Scientist: The starting minibinder has 83 residues and this sequence: SRRSKMKMLYEKTKNKYKDLINEIIAALDNGEVIFGDLVKYLSYSERILFIIVLADLLFEYNGYDEFYVDIDANWLYAKKKPQ

Its target is a RING-type domain-containing protein from Bacteroidota, possibly just one domain of it: MSQKFVECGQHGKQEMALICTHLAHSVSGDTPLGFHEHDEGDMGRPDAWCDQCNMVLDKAETEDELDEWFTSCDHKIVCVNCWDEVKIQNINTSDE

This is the structural model for those sequences.
């Protein structure tokens, strides 16, 4: 119904999603970084971040620590197609 | 819990940038705005979270049903639902 779009250099106008910078740069296909989702958003996909960012988030308890977490993640807006590619490369079998 | 922490961050962002959000909403008026000068003091991460929160507020409280951003151009547009 309501739609949020971003201009993607590879895919053009697409629905938007949010991922941490580590996931955004993981498309080179190296070691999977883990993939954690937050299903509270109203975006084309859940917000997502890697294992490293998730460990920092788990330890964060104050508003200042959450600000530091968000700053260190340096989140990127990507399109839903990029989000799907990142998930495939990073949700490897190690997250059972 | 992770869910509670993310909700806290989003609410903090809404409160922190309330005046900037209102300024952009006033300038938008069912159209587009170049927002780079308005957000130049925000870090990249703060700008991204601000954009997400802005889109949610446009949809929830201001009758918009489309939001489009080109981050490299610091340009956004939004369209109100026709009545």
């Amino acid at each position: 119904m309501s739609q949020k779009f971003v201009e993607c250099g590879q895919h053009g106008k697409q629905e938007m999603a949010l991922i941490c910078t580590h996931l955004a740069h993981s498309v080179s296909g190296d070691t999977p970084l883990g993939f954690h989702e937050h299903d509270e958003g109203d975006m084309g996909r859940p917000d997502a971040w890697c294992d490293q960012c998730n460990m920092v988030l788990d330890k964060a308890e104050t508003e200042d620590e959450l600000d530091e977490w968000f700053t260190s993640c340096d989140h990127k807006i990507v399109c839903v197609n990029c989000w799907d590619e990142v998930k495939i490369q990073n949700i490897n079998t190690s997250d059972e | 819990s992770r869910r509670s922490k993310m909700k806290m961050l989003y609410e903090k962002t809404k409160n922190k940038y309330k005046d900037l959000i209102n300024e952009i909403i006033a300038a938008l008026d069912n159209g587009e705005v170049i927002f780079g000068d308005l957000v130049k003091y925000l870090s990249y991460s703060e700008r991204i979270l601000f954009i997400i929160v802005l889109a949610d507020l446009l949809f929830e409280y201001n009758g918009y049903d489309e939001f489009y951003v080109d981050i490299d151009a610091n340009w956004l547009y939004a369209k109100k639902k026709p009545q």

How does the design sit?

Colleague: Every structure here is computed, and every verdict on binding is a prediction from the modeled interface, not a measurement. The binder's first helix lies against target L57, L66, W69 and F70, with salt bridges to E40 and D67. Its third helix runs past target F70, I77, M43 and K4. Its second strand pairs, backbone to backbone, with the target's Q3 to E7 stretch.

Scientist: What happens with Y10H+F59Q?

Colleague: A predicted loss, so the starting design remains the current lead. Binder F59, in the third helix, rests against target S2, Q3 and K4, while glutamine reaches only S2, with a hydrogen bond. Giving up that hydrophobic cover may be the cost, since Y10 in the first helix hardly meets the target, but the two changes aren't separated.

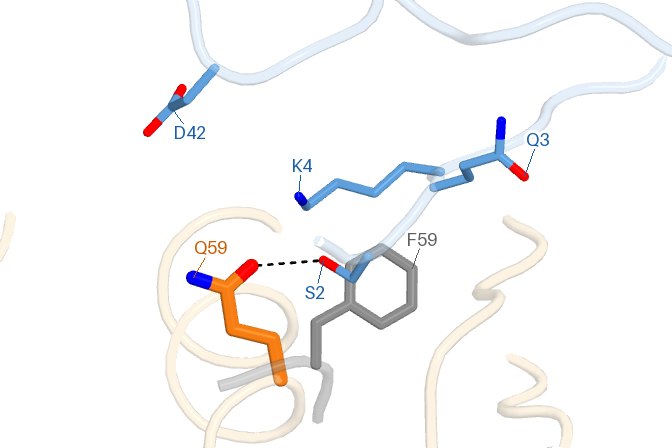
F59Q near target S2, Q3, K4 and D42, with the old side chain gray, the new one orange and target residues blue. Dashes in these pictures mark polar contacts in a single prediction; the text counts only contacts that most of the models share.

Scientist: And R2K+K5L, in the first helix?

Colleague: Predicted binding holds level, and neither is kept. Lysine at binder position 2 trades target W49 for a hydrogen bond to N54. Leucine at 5 still touches target L66 but cannot donate the hydrogen bonds K5 makes to the target backbone. Those bonds may be dispensable, or offset by new packing nearby.

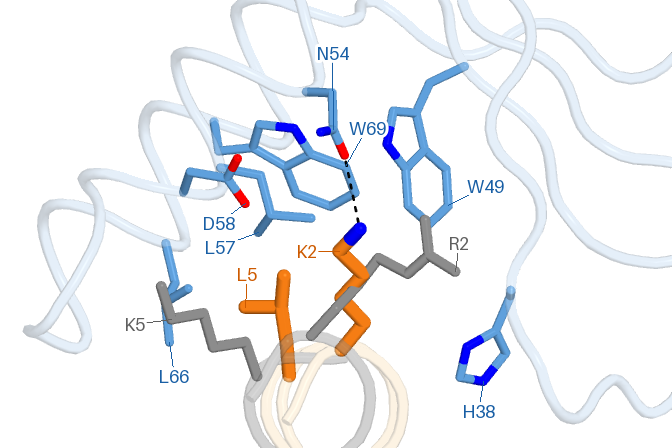
R2K+K5L among target W49, N54, L57, D58 and L66.

Scientist: What about I52M+D56N, in the third helix?

Colleague: That pair brings a predicted loss. Methionine meets target M43 as isoleucine does. Asparagine relieves a like-charge approach to target D42 and hydrogen-bonds to it and K4, but surrenders the K4 salt bridge. The strand pairing also frays at binder V69, and either change could matter.

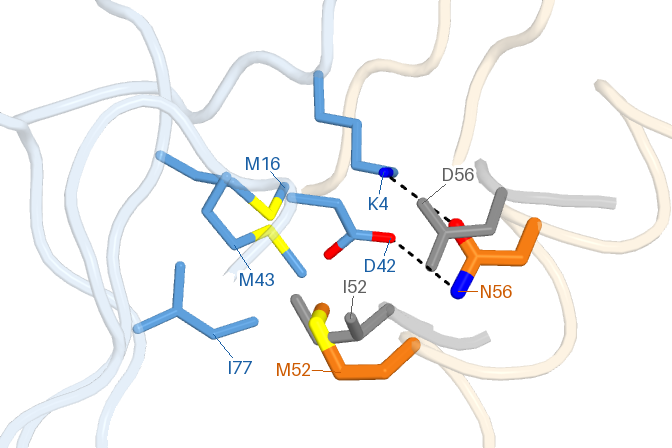
I52M+D56N with target K4, D42 and M43.

Scientist: How does L49F+F67Y fare?

Colleague: The predicted loss is large, and the model cannot place the binder reliably. In the current lead, binder L49 in the third helix touches target F70, and F67 in the pairing strand touches M16. Both substitutions add bulk, so crowding is plausible, though only a guess.

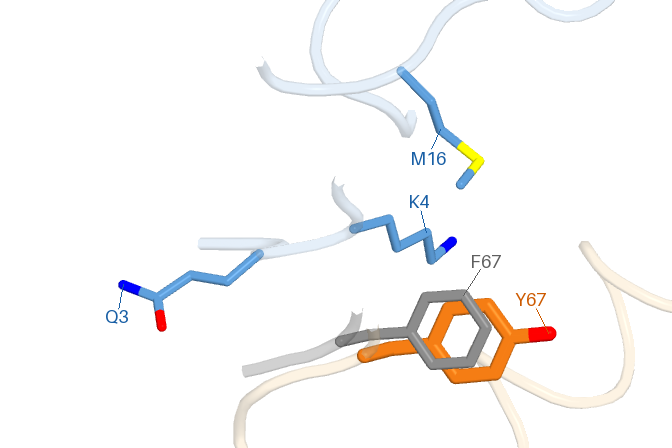
F67Y beside target Q3, K4 and M16.

Scientist: Then Y44R+I71S?

Colleague: No real change is predicted, and the current lead stays. Arginine, in the third helix, still lies along target K76 despite their shared charge. Serine, in the loop after the pairing strand, gives up most of isoleucine's contact with target I77. Neither original side chain looks essential.

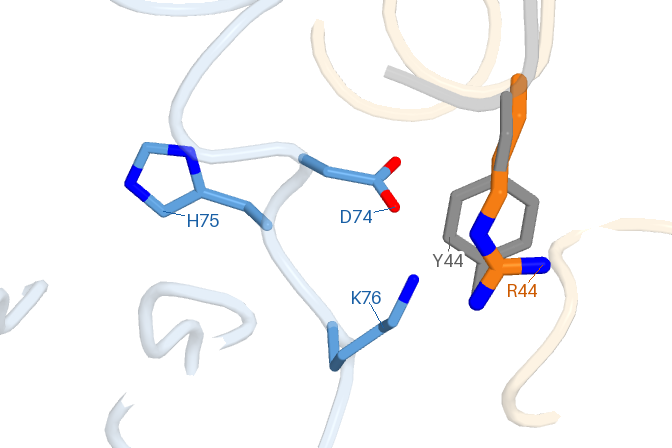
Y44R near target D74, H75 and K76.

Scientist: What does R2Q+F59L do?

Colleague: It gives a predicted gain and becomes the current lead. Binder Q2 leaves target W49, keeps L57 and hydrogen-bonds to N54 and D58. Binder L59 retains the packing on target Q3 and K4 that glutamine lacked there. A compact hydrophobic side chain may suit that spot, although the credit belongs to the pair.

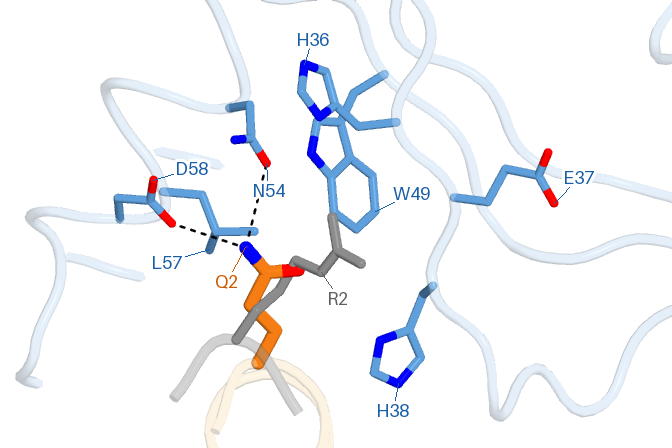
R2Q near target W49, N54, L57 and D58.

Scientist: From there, R3Q+D56H?

Colleague: The result is a predicted loss. In the binder's first helix, arginine's salt bridge to target E40 goes, and glutamine touches only H38. Histidine at 56 settles against target M43 in place of the K4 salt bridge. Removing these charge pairs is a likely explanation, consistent with the step containing D56N.

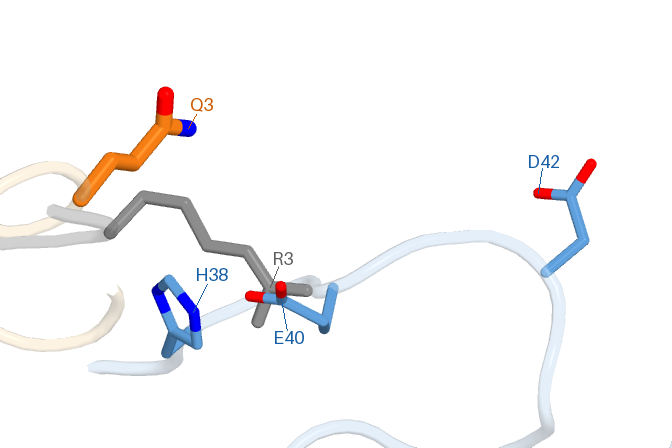
R3Q beside target H38, E40 and D42.

Scientist: Suppose two tyrosines lose their hydroxyls, Y44F+Y68F?

Colleague: The prediction hardly moves, so both are set aside. Binder F44 still meets target K76. In the pairing strand, F68 covers target F5, V6, E7 and K13 as before, without the hydrogen bond to E7. That bond apparently adds little.

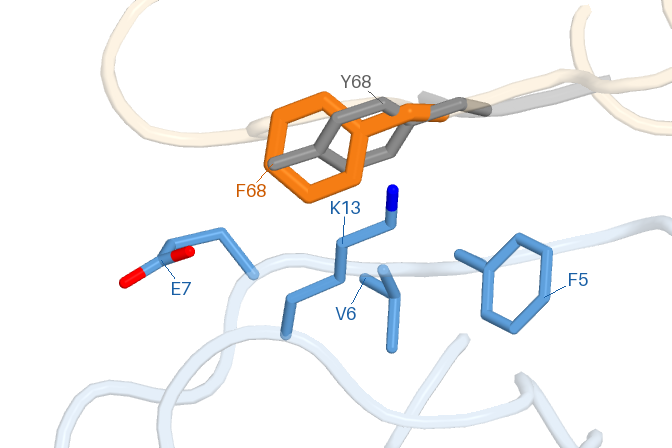
Y68F against target F5, V6, E7 and K13.

Scientist: What comes of I48S+D65W?

Colleague: A large predicted loss, with no dependable pose to inspect. Binder I48, in the third helix, normally sits on target I77, and a small polar serine could leave that hydrophobic patch uncovered. Tryptophan also puts great bulk into the pairing strand where D65 only grazes target Q3. Either could be responsible.

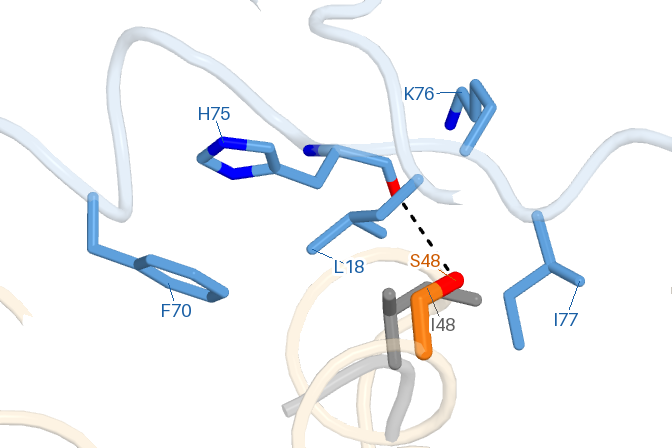
I48S near target L18, F70, H75 and I77.

Scientist: And Y64P+D65S?

Colleague: These bring a large predicted loss too. Both binder positions have at most a glancing contact with target Q3 before and after, so local contacts don't explain it. Proline may distort the loop entering the strand, or the acid at 65 may matter. Farther off, binder D56 loses its salt bridge to target K4.

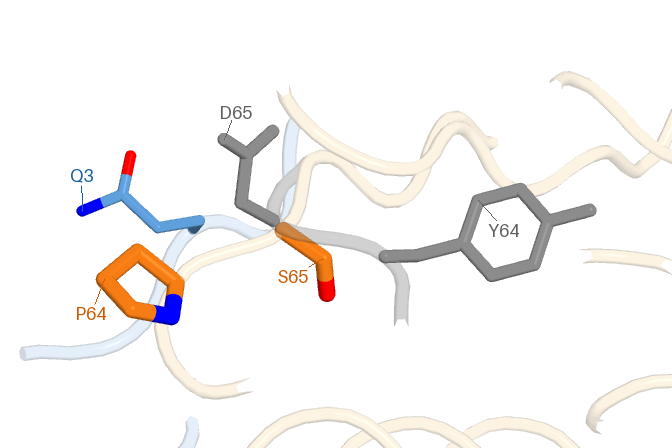
Y64P+D65S beside target Q3.

Scientist: Where does Y44S+D65E land?

Colleague: On a predicted gain, making it the current lead. Binder S44 exchanges tyrosine's packing on target K76 for a hydrogen bond to D74, and neighboring S45 adds a backbone hydrogen bond to the same aspartate. E65 stays acidic and only brushes target Q3. A short donor seems to suit the D74 loop, though serine's effect isn't isolated.

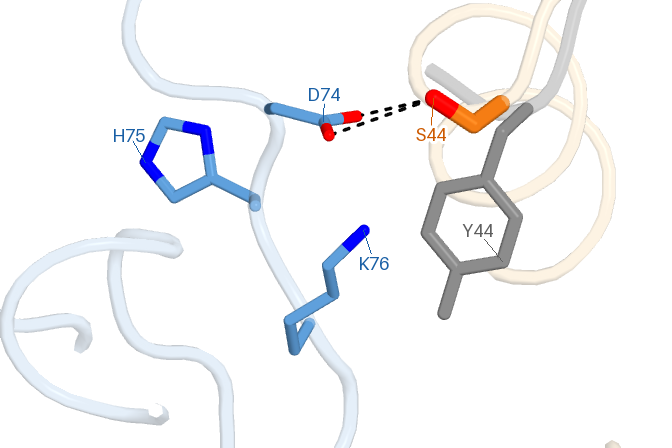
Y44S with target D74, H75 and K76.

Scientist: What about S45T+V69E?

Colleague: The model predicts a large loss and finds no trustworthy placement. Binder V69 lies in the paired strand against target V6, where a carboxylate would probably be costly to bury. Threonine adds a branch where binder S45 fits against target F70 and D74, which could also hurt.

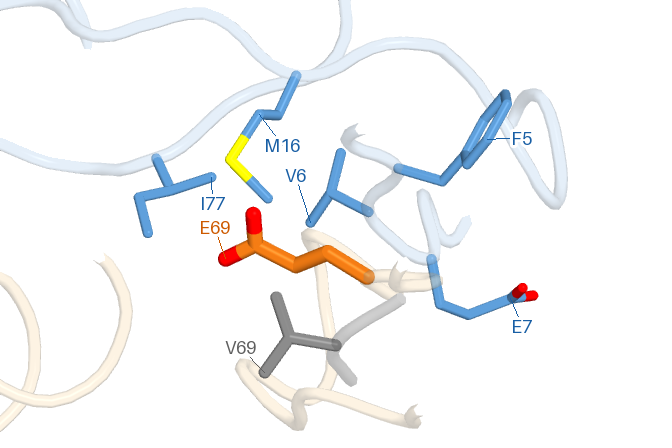
V69E laid onto the earlier design's pose, near target F5, V6, E7, M16 and I77.

Scientist: In the third helix, L59A+E60K?

Colleague: That is a large predicted loss. Alanine is too short to keep binder L59's packing on target Q3 and K4. Binder position 60 goes from no lasting contact to skimming target D42. The strand also loses packing on target M16 and V6, suggesting leucine helps seat this edge, though the charge reversal may contribute.

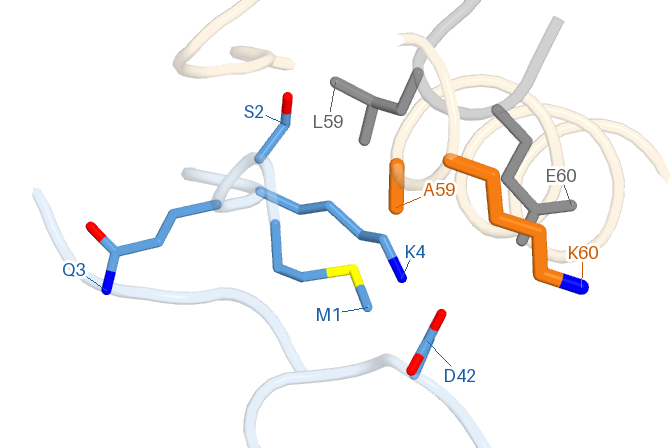
L59A+E60K near target S2, Q3, K4 and D42.

Scientist: How about L49M+Y68F?

Colleague: Essentially even in the prediction, so the current lead stands. Binder M49 preserves the contact with target F70, perhaps because a flexible chain can occupy leucine's space. Binder F68 again keeps the ring's packing without the bond to target E7.

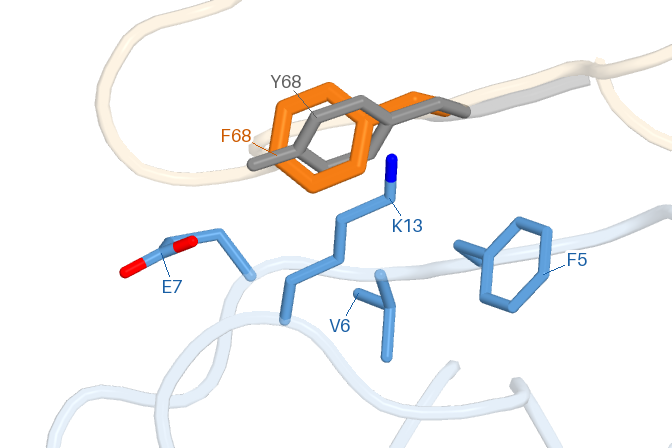
Y68F alongside target F5, V6, E7 and K13.

Scientist: And L49I+L59Y?

Colleague: Here a large loss is predicted. Binder I49 still reaches target F70, but Y59 makes no sustained contact, abandoning target Q3 and K4. Phenylalanine packs there in the starting design, so ring size alone is an unlikely cause. The hydroxyl, or isoleucine's branching within the helix, might be.

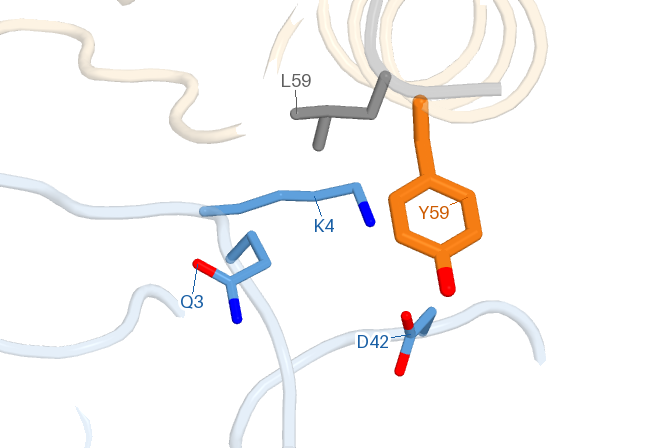
L59Y near target Q3, K4 and D42.

Scientist: What does E60S+Y68F show?

Colleague: Neither a predicted gain nor a loss, and it isn't carried forward. Binder position 60 stays clear of the target, and F68 again covers target F5 through E7 and K13. That strengthens the case that the hydroxyl is optional.

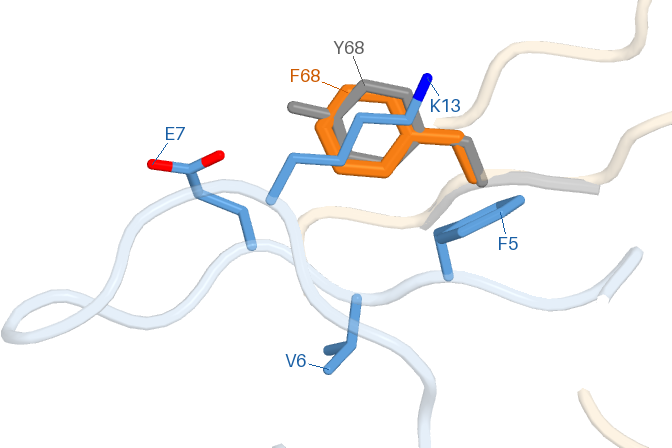
Y68F over target F5, V6, E7 and K13.

Scientist: Then E11K+S45A?

Colleague: Predicted binding is about unchanged, leaving the current lead in place. Binder position 11, in the first helix, has no stable target contact with either charge. Alanine at 45 lets go of target F70 and only grazes D74. New contacts from binder Q2 and R3 to target D47 may compensate, or smallness may be what position 45 chiefly needs.

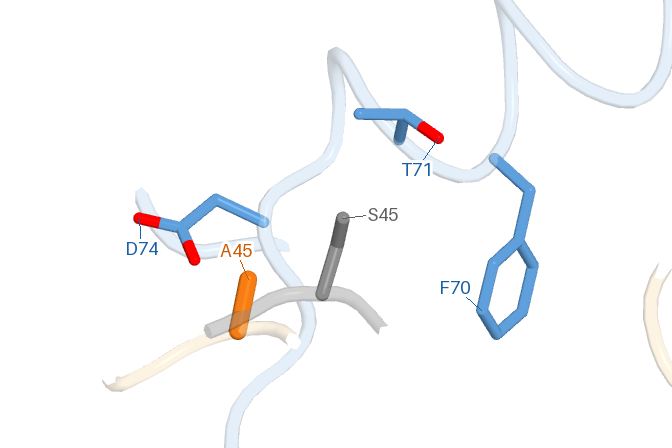
S45A beside target F70, T71 and D74.

Scientist: What happens with K12H+D70T?

Colleague: They come out as a large predicted loss. Binder K12, in the first helix, forms a salt bridge with target D67, whereas mostly neutral histidine offers hydrogen bonds to E63 and D67. In the strand, threonine loses binder D70's contact with target E7. The acidic target helix probably prefers a full positive charge, but the strand change could share the blame.

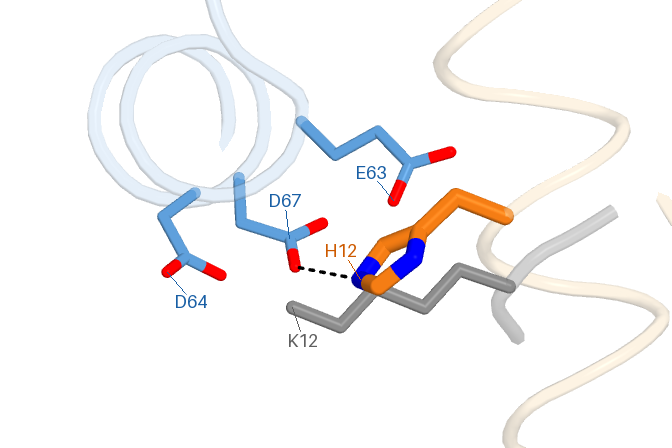
K12H near target E63, D64 and D67.

Scientist: And Q2Y+Y68L?

Colleague: A predicted gain, and both are kept. Where glutamine touches target L57 and hydrogen-bonds to N54 and D58, binder Y2 nestles among H38, D47, W49, L57 and W69, hydrogen-bonding to D47 and H75. Binder L68 keeps target F5, V6 and E7 but releases K13. Tyrosine's ring and hydroxyl plausibly drive the gain by filling an aromatic pocket with polar partners, though neither substitution appears alone.

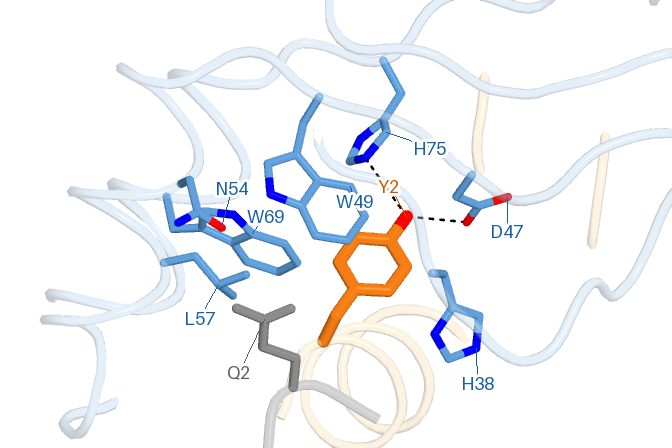
Q2Y among target H38, D47, W49, L57, W69 and H75.

Scientist: Which design is best overall?

Colleague: That one, carrying R2Y+Y44S+F59L+D65E+Y68L relative to the start. It shows a large predicted gain over the starting design, with a confidently modeled interface, and reads: SYRSKMKMLYEKTKNKYKDLINEIIAALDNGEVIFGDLVKYLSSSERILFIIVLADLLLEYNGYEEFLVDIDANWLYAKKKPQ

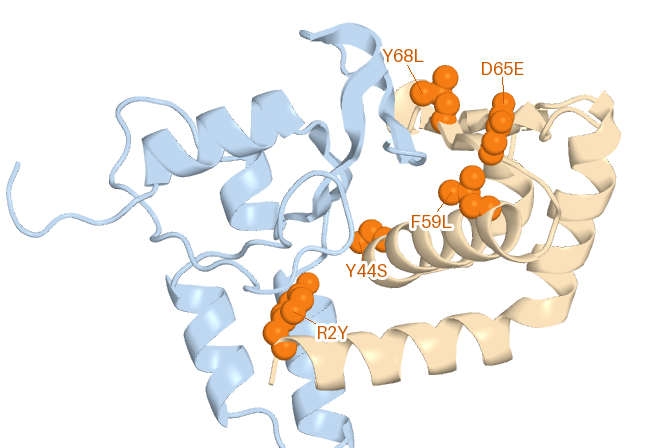
The final complex, with the target pale blue, the binder pale orange and side chains that differ from the start as orange spheres.

Scientist: So what does this target want from a binder?

Colleague: The predictions favor engaging it with both helices and the strand, bearing in mind that substitutions come in pairs. On the first helix, they favor tyrosine at binder position 2 for the pocket around target W49 and W69, hydrophobic M6 and L9 against target W69 and F70, and positive charges at 3 and 12 facing target E40, E63 and D67.

On the third helix, they favor small residues at binder 44 and 45, with serine at 44 bonding to target D74. Hydrophobic side chains at 48, 51 and 52 cover target I77 and M43, and leucine or methionine at 49 meets target F70. Aspartate at 56 pairs with target K4, and leucine at 59 lies against target Q3 and K4.

Along the strand, they favor intact backbone pairing, with an acid at binder 65, phenylalanine at 67 against target M16, leucine or an aromatic ring at 68 over target F5, and valine at 69 against target V6.

The predictions argue against removing the salt bridges, putting polar residues at binder 48 or 69, or using glutamine, alanine or tyrosine at 59. Proline at 64, threonine at 45, phenylalanine or isoleucine at 49, and extra bulk at 67 are also suspect, since each appears only in a large predicted loss.